The site on this PPC domain-containing protein posed a problem of mixed chemistry. A helix bearing both acidic and basic side chains lay beside strands and loops rich in polar groups, so a binder had to satisfy charges and hydrogen bonds while finding scattered nonpolar surface to cover.

Target sequence: MIVIEIKDADLVEEIRRQAADAGVRNGVIVSLIGAVDRFTVSTMPSADPSADTITAYDLPGEITSAVGDIRNGTVHLHAGFGVEGDRVIGGHLHAATVGHWFARAYVQPVQE

Starting antibody Fv: VH: QITLKESGPTLVKPTQTLTLTCTVSGFDVKVYFLHWIRQPPGKALEWLGVIKPFGRKYYNAAFMSRLTITKDNSKNQVVLTMNNMDPVDTATYYCARQELYLQVIIYWGQGTLVTVSS VL: DIQMTQSPSSLSASVGDRVTITCKASQDIKFFLAWYQQKPGKAPKLLIYDADKRATGVPDRFSGSGYGTDFTFTISSLQPEDIATYFCQQYRSKRSTFGQGTKLEIK

Backbone model:
């Protein structure tokens, strides 16, 4: 298992970069903890689930959930963020700024 | 349909400031990474810089002192400003969109010729 | 900055030939390498990303390989429409760089 520390970086890009540096091209994201300054997620429009509704949130968020893997070097991550108003906003995670806070990903390498 | 279109073509004189506007359609400039890349005639592509969601930027070190990239989210535009232009800056300039979680550029504008001459 | 050096700078081959182009990085870039095709007067088109993955809609005759510093791009059977300049790009560092290009011509 490898531990990826993220600070002053994009969450998805940095997980991908550090996993590659550790020789991990395939892996499971076992746990992701921390907070982000802002994030971008997509969800499926009910009228056309094959499309994406992509929304950028300029809100700080607590990472409350994450499910994802790394397959052939590509990070695929679904995440939920606790935001002001006691709400969770989530979806397919495209980007998240880890600036003021930190994040930590625990990645278990797997065989293809 | 995803499109990117650079303003111009543009003729500038040496020492003047270049301003290029990239107008995008089919996506929200706010949520994507937008790059500027140039290609001098007959030469390799040169990466100039990227602007990220919410305006954070990274520039090529060779251009940092005279390069600014900004977004105007309300107009769905990205703007390149380059000060103190020189004849060696003559090139085709492209704006381009990075695929979100892949760090690879897929969508390119048609390009715009910038000529710097006296 | 990470420098990308392509070989050869130009290449002439016949239809049906196997064509190979190489790209060397000045530093270890893992698999963060893309190959582009650029036809005259056009913007580059992505063919290969992450060293060995074909972009959507790219024909099977195009392939890539490599890891670390040495990368290879291959056209298994050259077609007339493959006349173009081919570029590699590294994106391991935040400041991306491109190779100088390989001009491919048909004999």
């Amino acid at each position: 298992m490898i531990v990826i520390e993220i600070k002053d970086a994009d969450l998805v890009e940095e997980i991908r970069r550090q996993a590659a540096d550790a020789g991990v091209r395939n892996g499971v994201i076992v746990s992701l903890i921390g907070a982000v300054d802002r994030f971008t997620v997509s969800t499926m429009p009910s009228a056309d689930p094959s499309a994406d509704t992509i929304t950028a949130y300029d809100l700080p968020g607590e990472i409350t959930s994450a499910v994802g893997d790394i397959r052939n070097g590509t990070v695929h991550l679904h995440a939920g963020f606790g935001v002001e108003g006691d709400r969770v906003i989530g979806g397919h995670l495209h980007a998240a700024t880890v600036g003021h806070w930190f994040a930590r990903a625990y990645v278990q390498p797997v065989q293809e | 349909q995803i499109t990117l279109k650079e303003s111009g073509p543009t003729l500038v004189k040496p020492t003047q400031t270049l301003t290029l506007t990239c107008t995008v359609s089919g996506f929200d400039v706010k949520v994507y990474f937008l790059h500027w890349i140039r290609q001098p005639p007959g030469k390799a592509l040169e990466w100039l810089g990227v602007i990220k969601p919410f305006g954070r930027k990274y520039y090529n070190a060779a251009f940092m002192s005279r390069l600014t990239i900004t977004k105007d989210n309300s107009k769905n535009q990205v703007v390149l400003t380059m000060n103190n232009m020189d004849p060696v800056d003559t090139a085709t300039y492209y704006c381009a969109r990075q695929e979100l979680y892949l760090q690879v550029i897929i969508y390119w504008g048609q390009g715009t010729l910038v000529t710097v001459s006296s | 900055d990470i420098q990308m050096t392509q070989s050869p700078s130009s290449l002439s081959a016949s239809v049906g030939d196997r064509v190979t182009i190489t790209c060397k990085a000045s530093q270890d870039i893992k698999f963060f390498l893309a190959w582009y095709q650029q036809k005259p007067g056009k913007a580059p088109k992505l063919l290969i990303y992450d060293a060995d993955k074909r972009a959507t809609g790219v024909p099977d005759r195009f392939s890539g390989s490599g890891y670390g510093t040495d990368f290879t791009f291959t056209i298994s059977s050259l077609q007339p429409e493959d006349i173009a300049t081919y570029f590699c790009q590294q994106y391991r560092s935040k400041r991306s760089t491109f190779g100088q290009g390989t001009k491919l011509e048909i004999k």

All structures and outcomes were computed predictions, and none was measured in an experiment. Antibody residues are marked heavy or light, and unmarked residues belong to the target. Numbering is sequential along each chain and follows no antibody scheme. Each variant was compared with the template, the best design up to that point.

## Variant 1: heavy 101

Introduced into the starting template, heavy Y101->D produced a large gain in predicted binding. This CDR-H3 tyrosine had rested against T74 and H94, whereas aspartate hydrogen-bonded to both H92 and H94. A compact carboxylate can accept hydrogen bonds from histidines, and probably suited this polar patch better than a bulky ring. The change was carried forward.

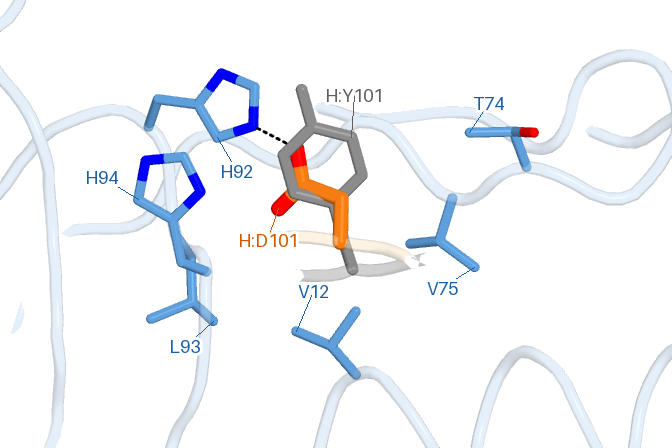
Heavy Y101->D near T74, H92 and H94, with the old side chain gray, the new one orange and target residues blue. Only one of the repeated predictions is pictured each time, with dashes for its possible hydrogen bonds; some don't hold up in repeat predictions, and the text doesn't count them.

## Variant 2: heavy 52

With heavy K52->R in place, predicted binding was about the same as for the template. The CDR-H2 lysine had only grazed D10 and E13. Arginine formed a salt bridge with E13 but approached the like-charged R17, and heavy Q98 lost its hydrogen bond to E13. These effects may have cancelled, and lysine stayed.

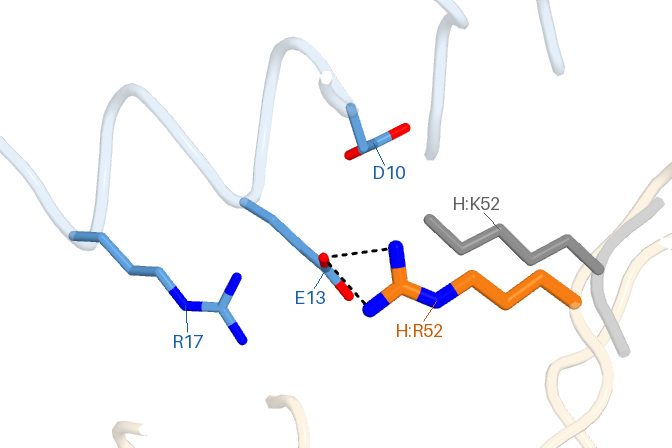
Heavy K52->R with target D10, E13 and R17.

## Variant 3: light 32 and 53

The pair light F32->K and light K53->Q underperformed the template by a wide predicted margin. In CDR-L1, light F32 had covered R16, R17 and A20, while light K53 in CDR-L2 had hydrogen-bonded to T74 and the N72 backbone. The variant could not be placed reliably, so its contacts offered no explanation. Lysine beside two arginines was plausibly unfavorable, but neither change was tested alone.

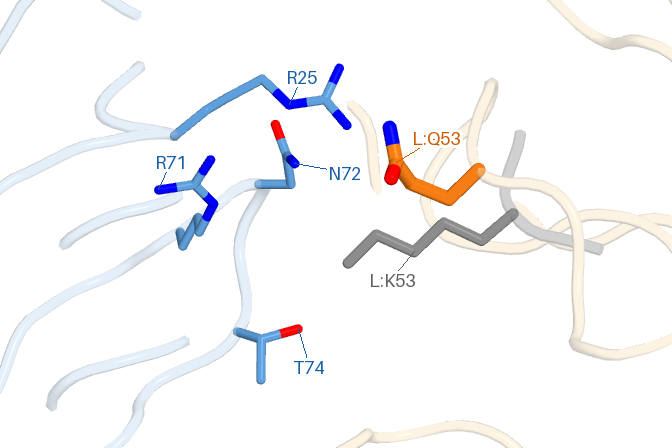
Light K53->Q with target R25, R71, N72 and T74.

## Variant 4: heavy 56 and light 92

Given heavy R56->E and light R92->Y, the variant was expected to surpass the template in binding. In CDR-H2, heavy 56 exchanged a salt bridge with D8 for one with R38 and a hydrogen bond to T97. In CDR-L3, light R92 had paired with D21 while lying close to the positive R17. Tyrosine lay against both and hydrogen-bonded to D21, which gained a salt bridge with light K30. Relief of repulsion may have helped, although the two contributions could not be separated. Both changes entered the template.

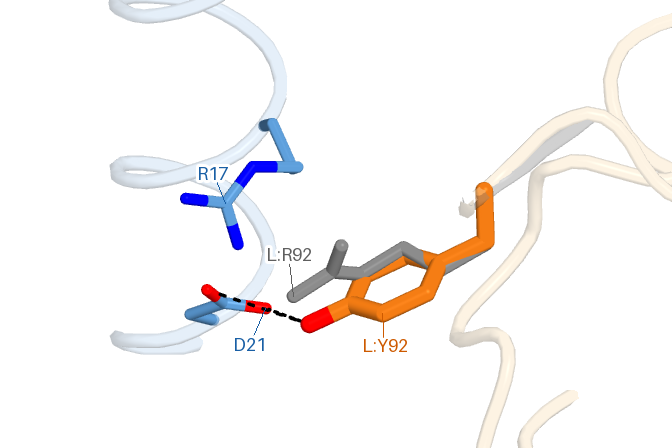
Light R92->Y with target R17 and D21.

## Variant 5: light 53

With light K53->R in place, the target was predicted to be engaged about as well as by the template. Arginine reproduced the lysine's hydrogen bonds to T74 and the N72 backbone, suggesting that either long, basic donor could serve. Lysine was retained.

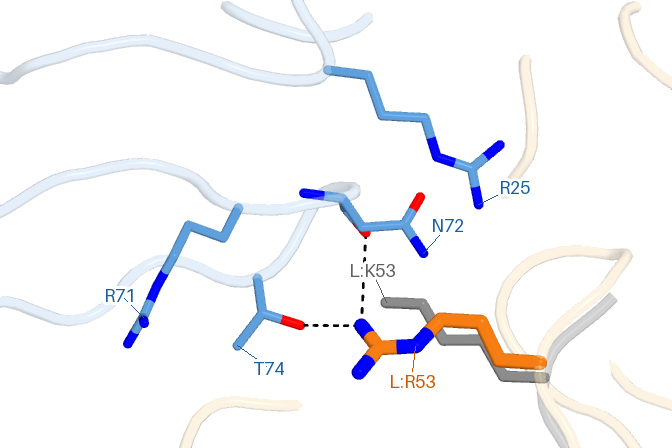
Light K53->R beside target N72 and T74.

## Variant 6: heavy 54 and light 50

Introduced together, heavy F54->I and light D50->N produced a large loss in predicted binding. The CDR-H2 phenylalanine had spanned R38, F39, A56, Y57 and D58, and isoleucine no longer reached F39 or Y57. In CDR-L2, asparagine gave up the salt bridge with R16, making backbone-mediated hydrogen bonds with R25 and N72 instead. Hydrogen bonds from heavy Q98 to E13 and light K53 to N72 also disappeared. Reduced packing, lost charge pairing or both could have been responsible.

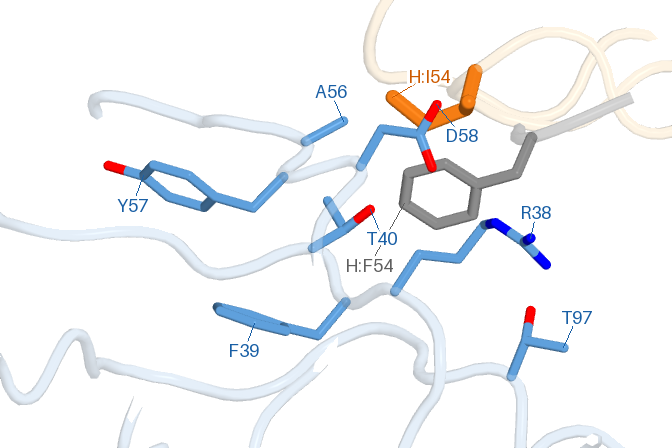
Heavy F54->I with target R38, F39, A56, Y57 and D58.

## Variant 7: light 92

With light Y92->V in place, computed binding was weaker than for the template. Valine only brushed R17 and lost the tyrosine's packing and hydrogen bond with D21. A neutral side chain was therefore apparently insufficient here without the reach or hydroxyl of tyrosine.

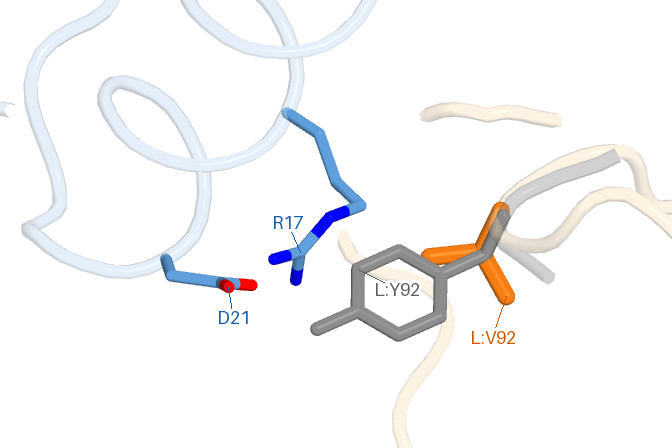
Light Y92->V beside target R17 and D21.

## Variant 8: light 52

The change light D52->E roughly matched the template in predicted binding. In the template, this CDR-L2 aspartate had made only marginal contact with R25, and the longer glutamate formed a salt bridge. The cost of desolvating and ordering a flexible side chain may have offset that pairing. Aspartate remained.

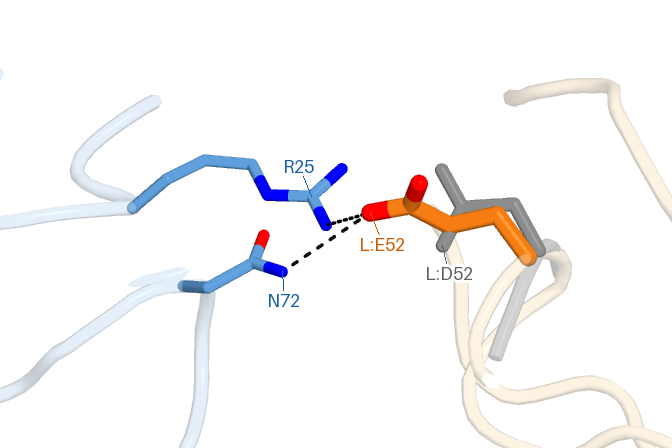
Light D52->E with target R25 and N72.

## Variant 9: heavy 56

Given heavy E56->D, the variant was expected to bind about as well as the template. The shorter acid preserved the salt bridge with R38 but lost the hydrogen bond to T97, which thus seemed to contribute little. The template kept glutamate.

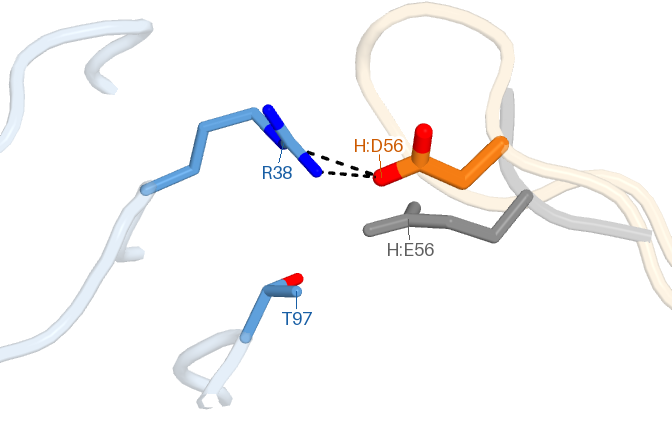
Heavy E56->D with target R38 and T97.

## Variant 10: heavy 54 and light 91

With heavy F54->T and light Y91->F in place, modelled engagement of the target was worse than by the template. Threonine replaced the ring's broad contact with hydrogen bonds to T97 and, through backbone, R38. Light Y91 in CDR-L3 had scarcely reached R16, and phenylalanine made no persistent contact. The lost packing at heavy 54 was a plausible cause, but was not isolated.

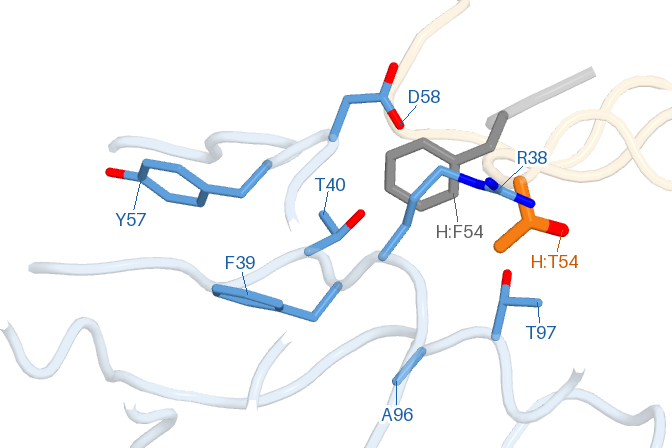
Heavy F54->T with target R38, F39, Y57 and T97.

## Variant 11: heavy 101 and 103

Introduced into the template, heavy D101->Y and heavy Q103->M produced a loss in predicted binding. Tyrosine lay against T74, H92 and H94 without the aspartate's hydrogen bonds. Methionine contacted E13 and R16 but lacked the glutamine's hydrogen bond to R16. Both CDR-H3 changes traded polar bonds for packing, and new backbone hydrogen bonds elsewhere apparently did not compensate.

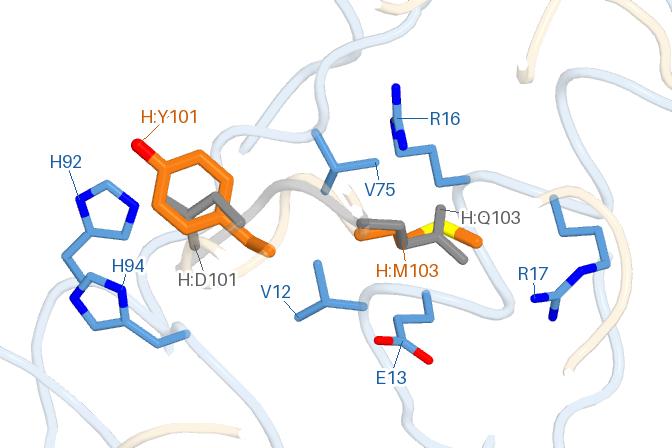
Heavy D101->Y and heavy Q103->M with target E13, R16, H92 and H94.

## Variant 12: heavy 101

With heavy D101->Y alone, predicted binding was weaker than for the template. The ring returned to T74 and H94, and the hydrogen bonds to both histidines vanished. This reversal supported the preference for aspartate seen in variant 1, while leaving the effect of methionine at heavy 103 unresolved.

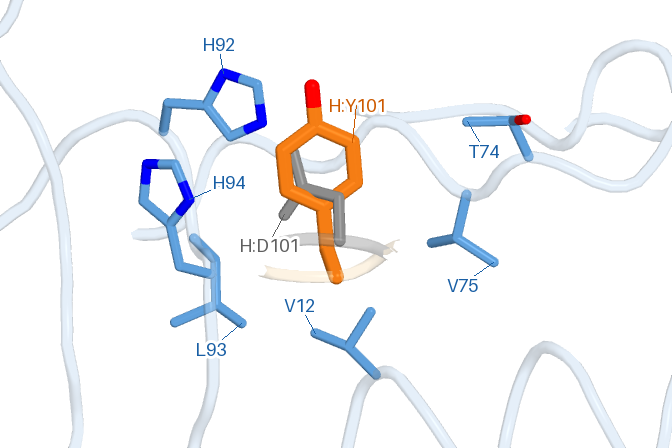
Heavy D101->Y beside target T74, H92 and H94.

## Variant 13: heavy 54 and light 32

The combination of heavy F54->L and light F32->W greatly underperformed the template in predicted binding. Like isoleucine, leucine missed F39 and Y57. Tryptophan stayed on R16 and R17 but left A20, and the salt bridge between light K30 and D21 was among the contacts lost elsewhere. Both replacements were hydrophobic, suggesting that shape mattered at one or both positions.

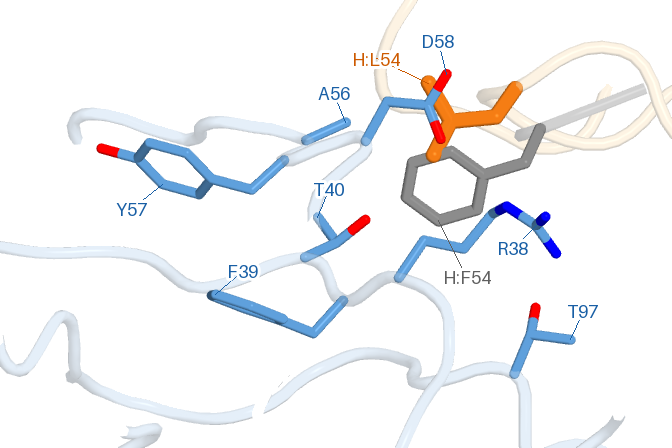
Heavy F54->L with target R38, F39, A56, Y57 and D58.

## Variant 14: heavy 52

Given heavy K52->Y, the variant was expected to surpass the template in binding. Lysine had held no stable contact, whereas tyrosine lay against E13 and hydrogen-bonded to it. Heavy F33, heavy Q98 and heavy Q103 lost contacts with E13, while heavy V31 gained T40 and heavy Y32 gained I54. Unlike arginine, tyrosine engaged E13 without bringing positive charge near R17, which may explain the difference. The change was carried forward.

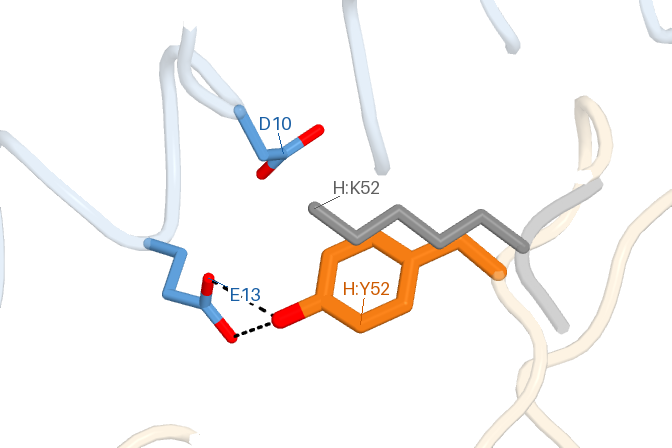
Heavy K52->Y with target D10 and E13.

## Variant 15: light 32

With light F32->L in place, the target was predicted to be engaged far worse than by the template. Phenylalanine had rested on R16 and A20, which leucine hardly reached. Light K30 also lost its salt bridge with D21, and light Y92 its packing against R17. The flat ring probably both covered the helix and supported neighboring contacts.

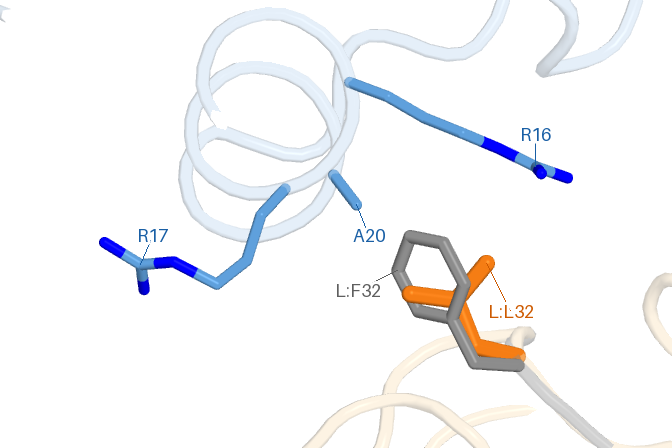
Light F32->L with target R16, R17 and A20.

## Variant 16: heavy 101 and light 31

Introduced into the template, heavy D101->T and light F31->R produced a large loss in predicted binding. Threonine lost the bonds to H92 and H94 and only skimmed R16 and V75. In CDR-L1, light F31 had contacted A20, R25 and G73, whereas arginine kept only A20, adding a hydrogen bond to its backbone. Heavy Y52 also lost its hydrogen bond to E13. Either change could have driven the decline.

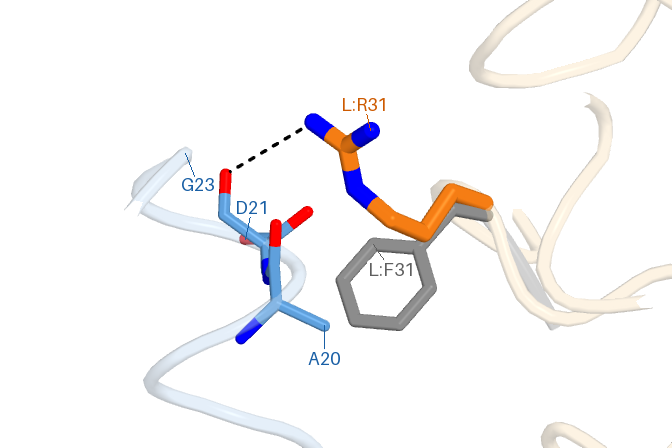
Light F31->R near target A20, D21 and G23, with the old binder overlaid on the new pose.

## Overall design and site preferences

The best design was variant 14, which carried heavy K52->Y, heavy R56->E, heavy Y101->D and light R92->Y. It was predicted to bind far better than the start, with a confidently modelled interface.

Final sequence: VH: QITLKESGPTLVKPTQTLTLTCTVSGFDVKVYFLHWIRQPPGKALEWLGVIYPFGEKYYNAAFMSRLTITKDNSKNQVVLTMNNMDPVDTATYYCARQELDLQVIIYWGQGTLVTVSS VL: DIQMTQSPSSLSASVGDRVTITCKASQDIKFFLAWYQQKPGKAPKLLIYDADKRATGVPDRFSGSGYGTDFTFTISSLQPEDIATYFCQQYYSKRSTFGQGTKLEIK

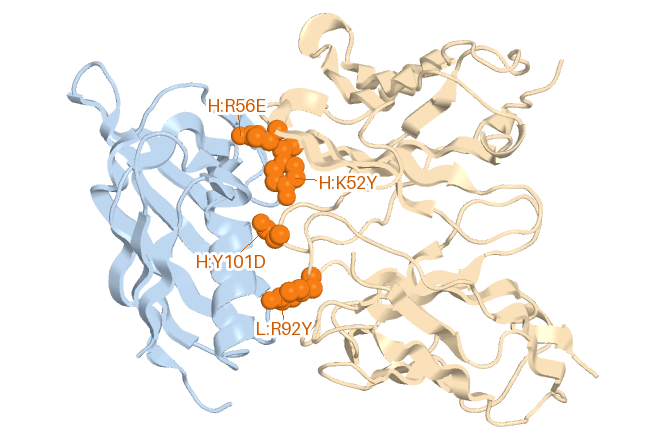
The final complex, with the target pale blue, the binder pale orange and side chains differing from the start as orange spheres.

The predictions favored aspartate at heavy 101 for H92 and H94, and tyrosines at heavy 52 and light 92 to bond with E13 and D21 without repelling R17. Phenylalanine was favored at light 32 against the helix and, on evidence from paired changes only, at light 31 and heavy 54. Light D50 and heavy Q103 supplied polar partners for R16, though neither was tested alone. Either acid served at light 52 and heavy 56, although the latter's contacts did not persist in the final model, and either lysine or arginine served at light 53.

The predictions argued against replacing the contacting rings with aliphatic, small polar or basic side chains, placing positive charge beside R17, and exchanging the hydrogen bonds to the histidines for bulk.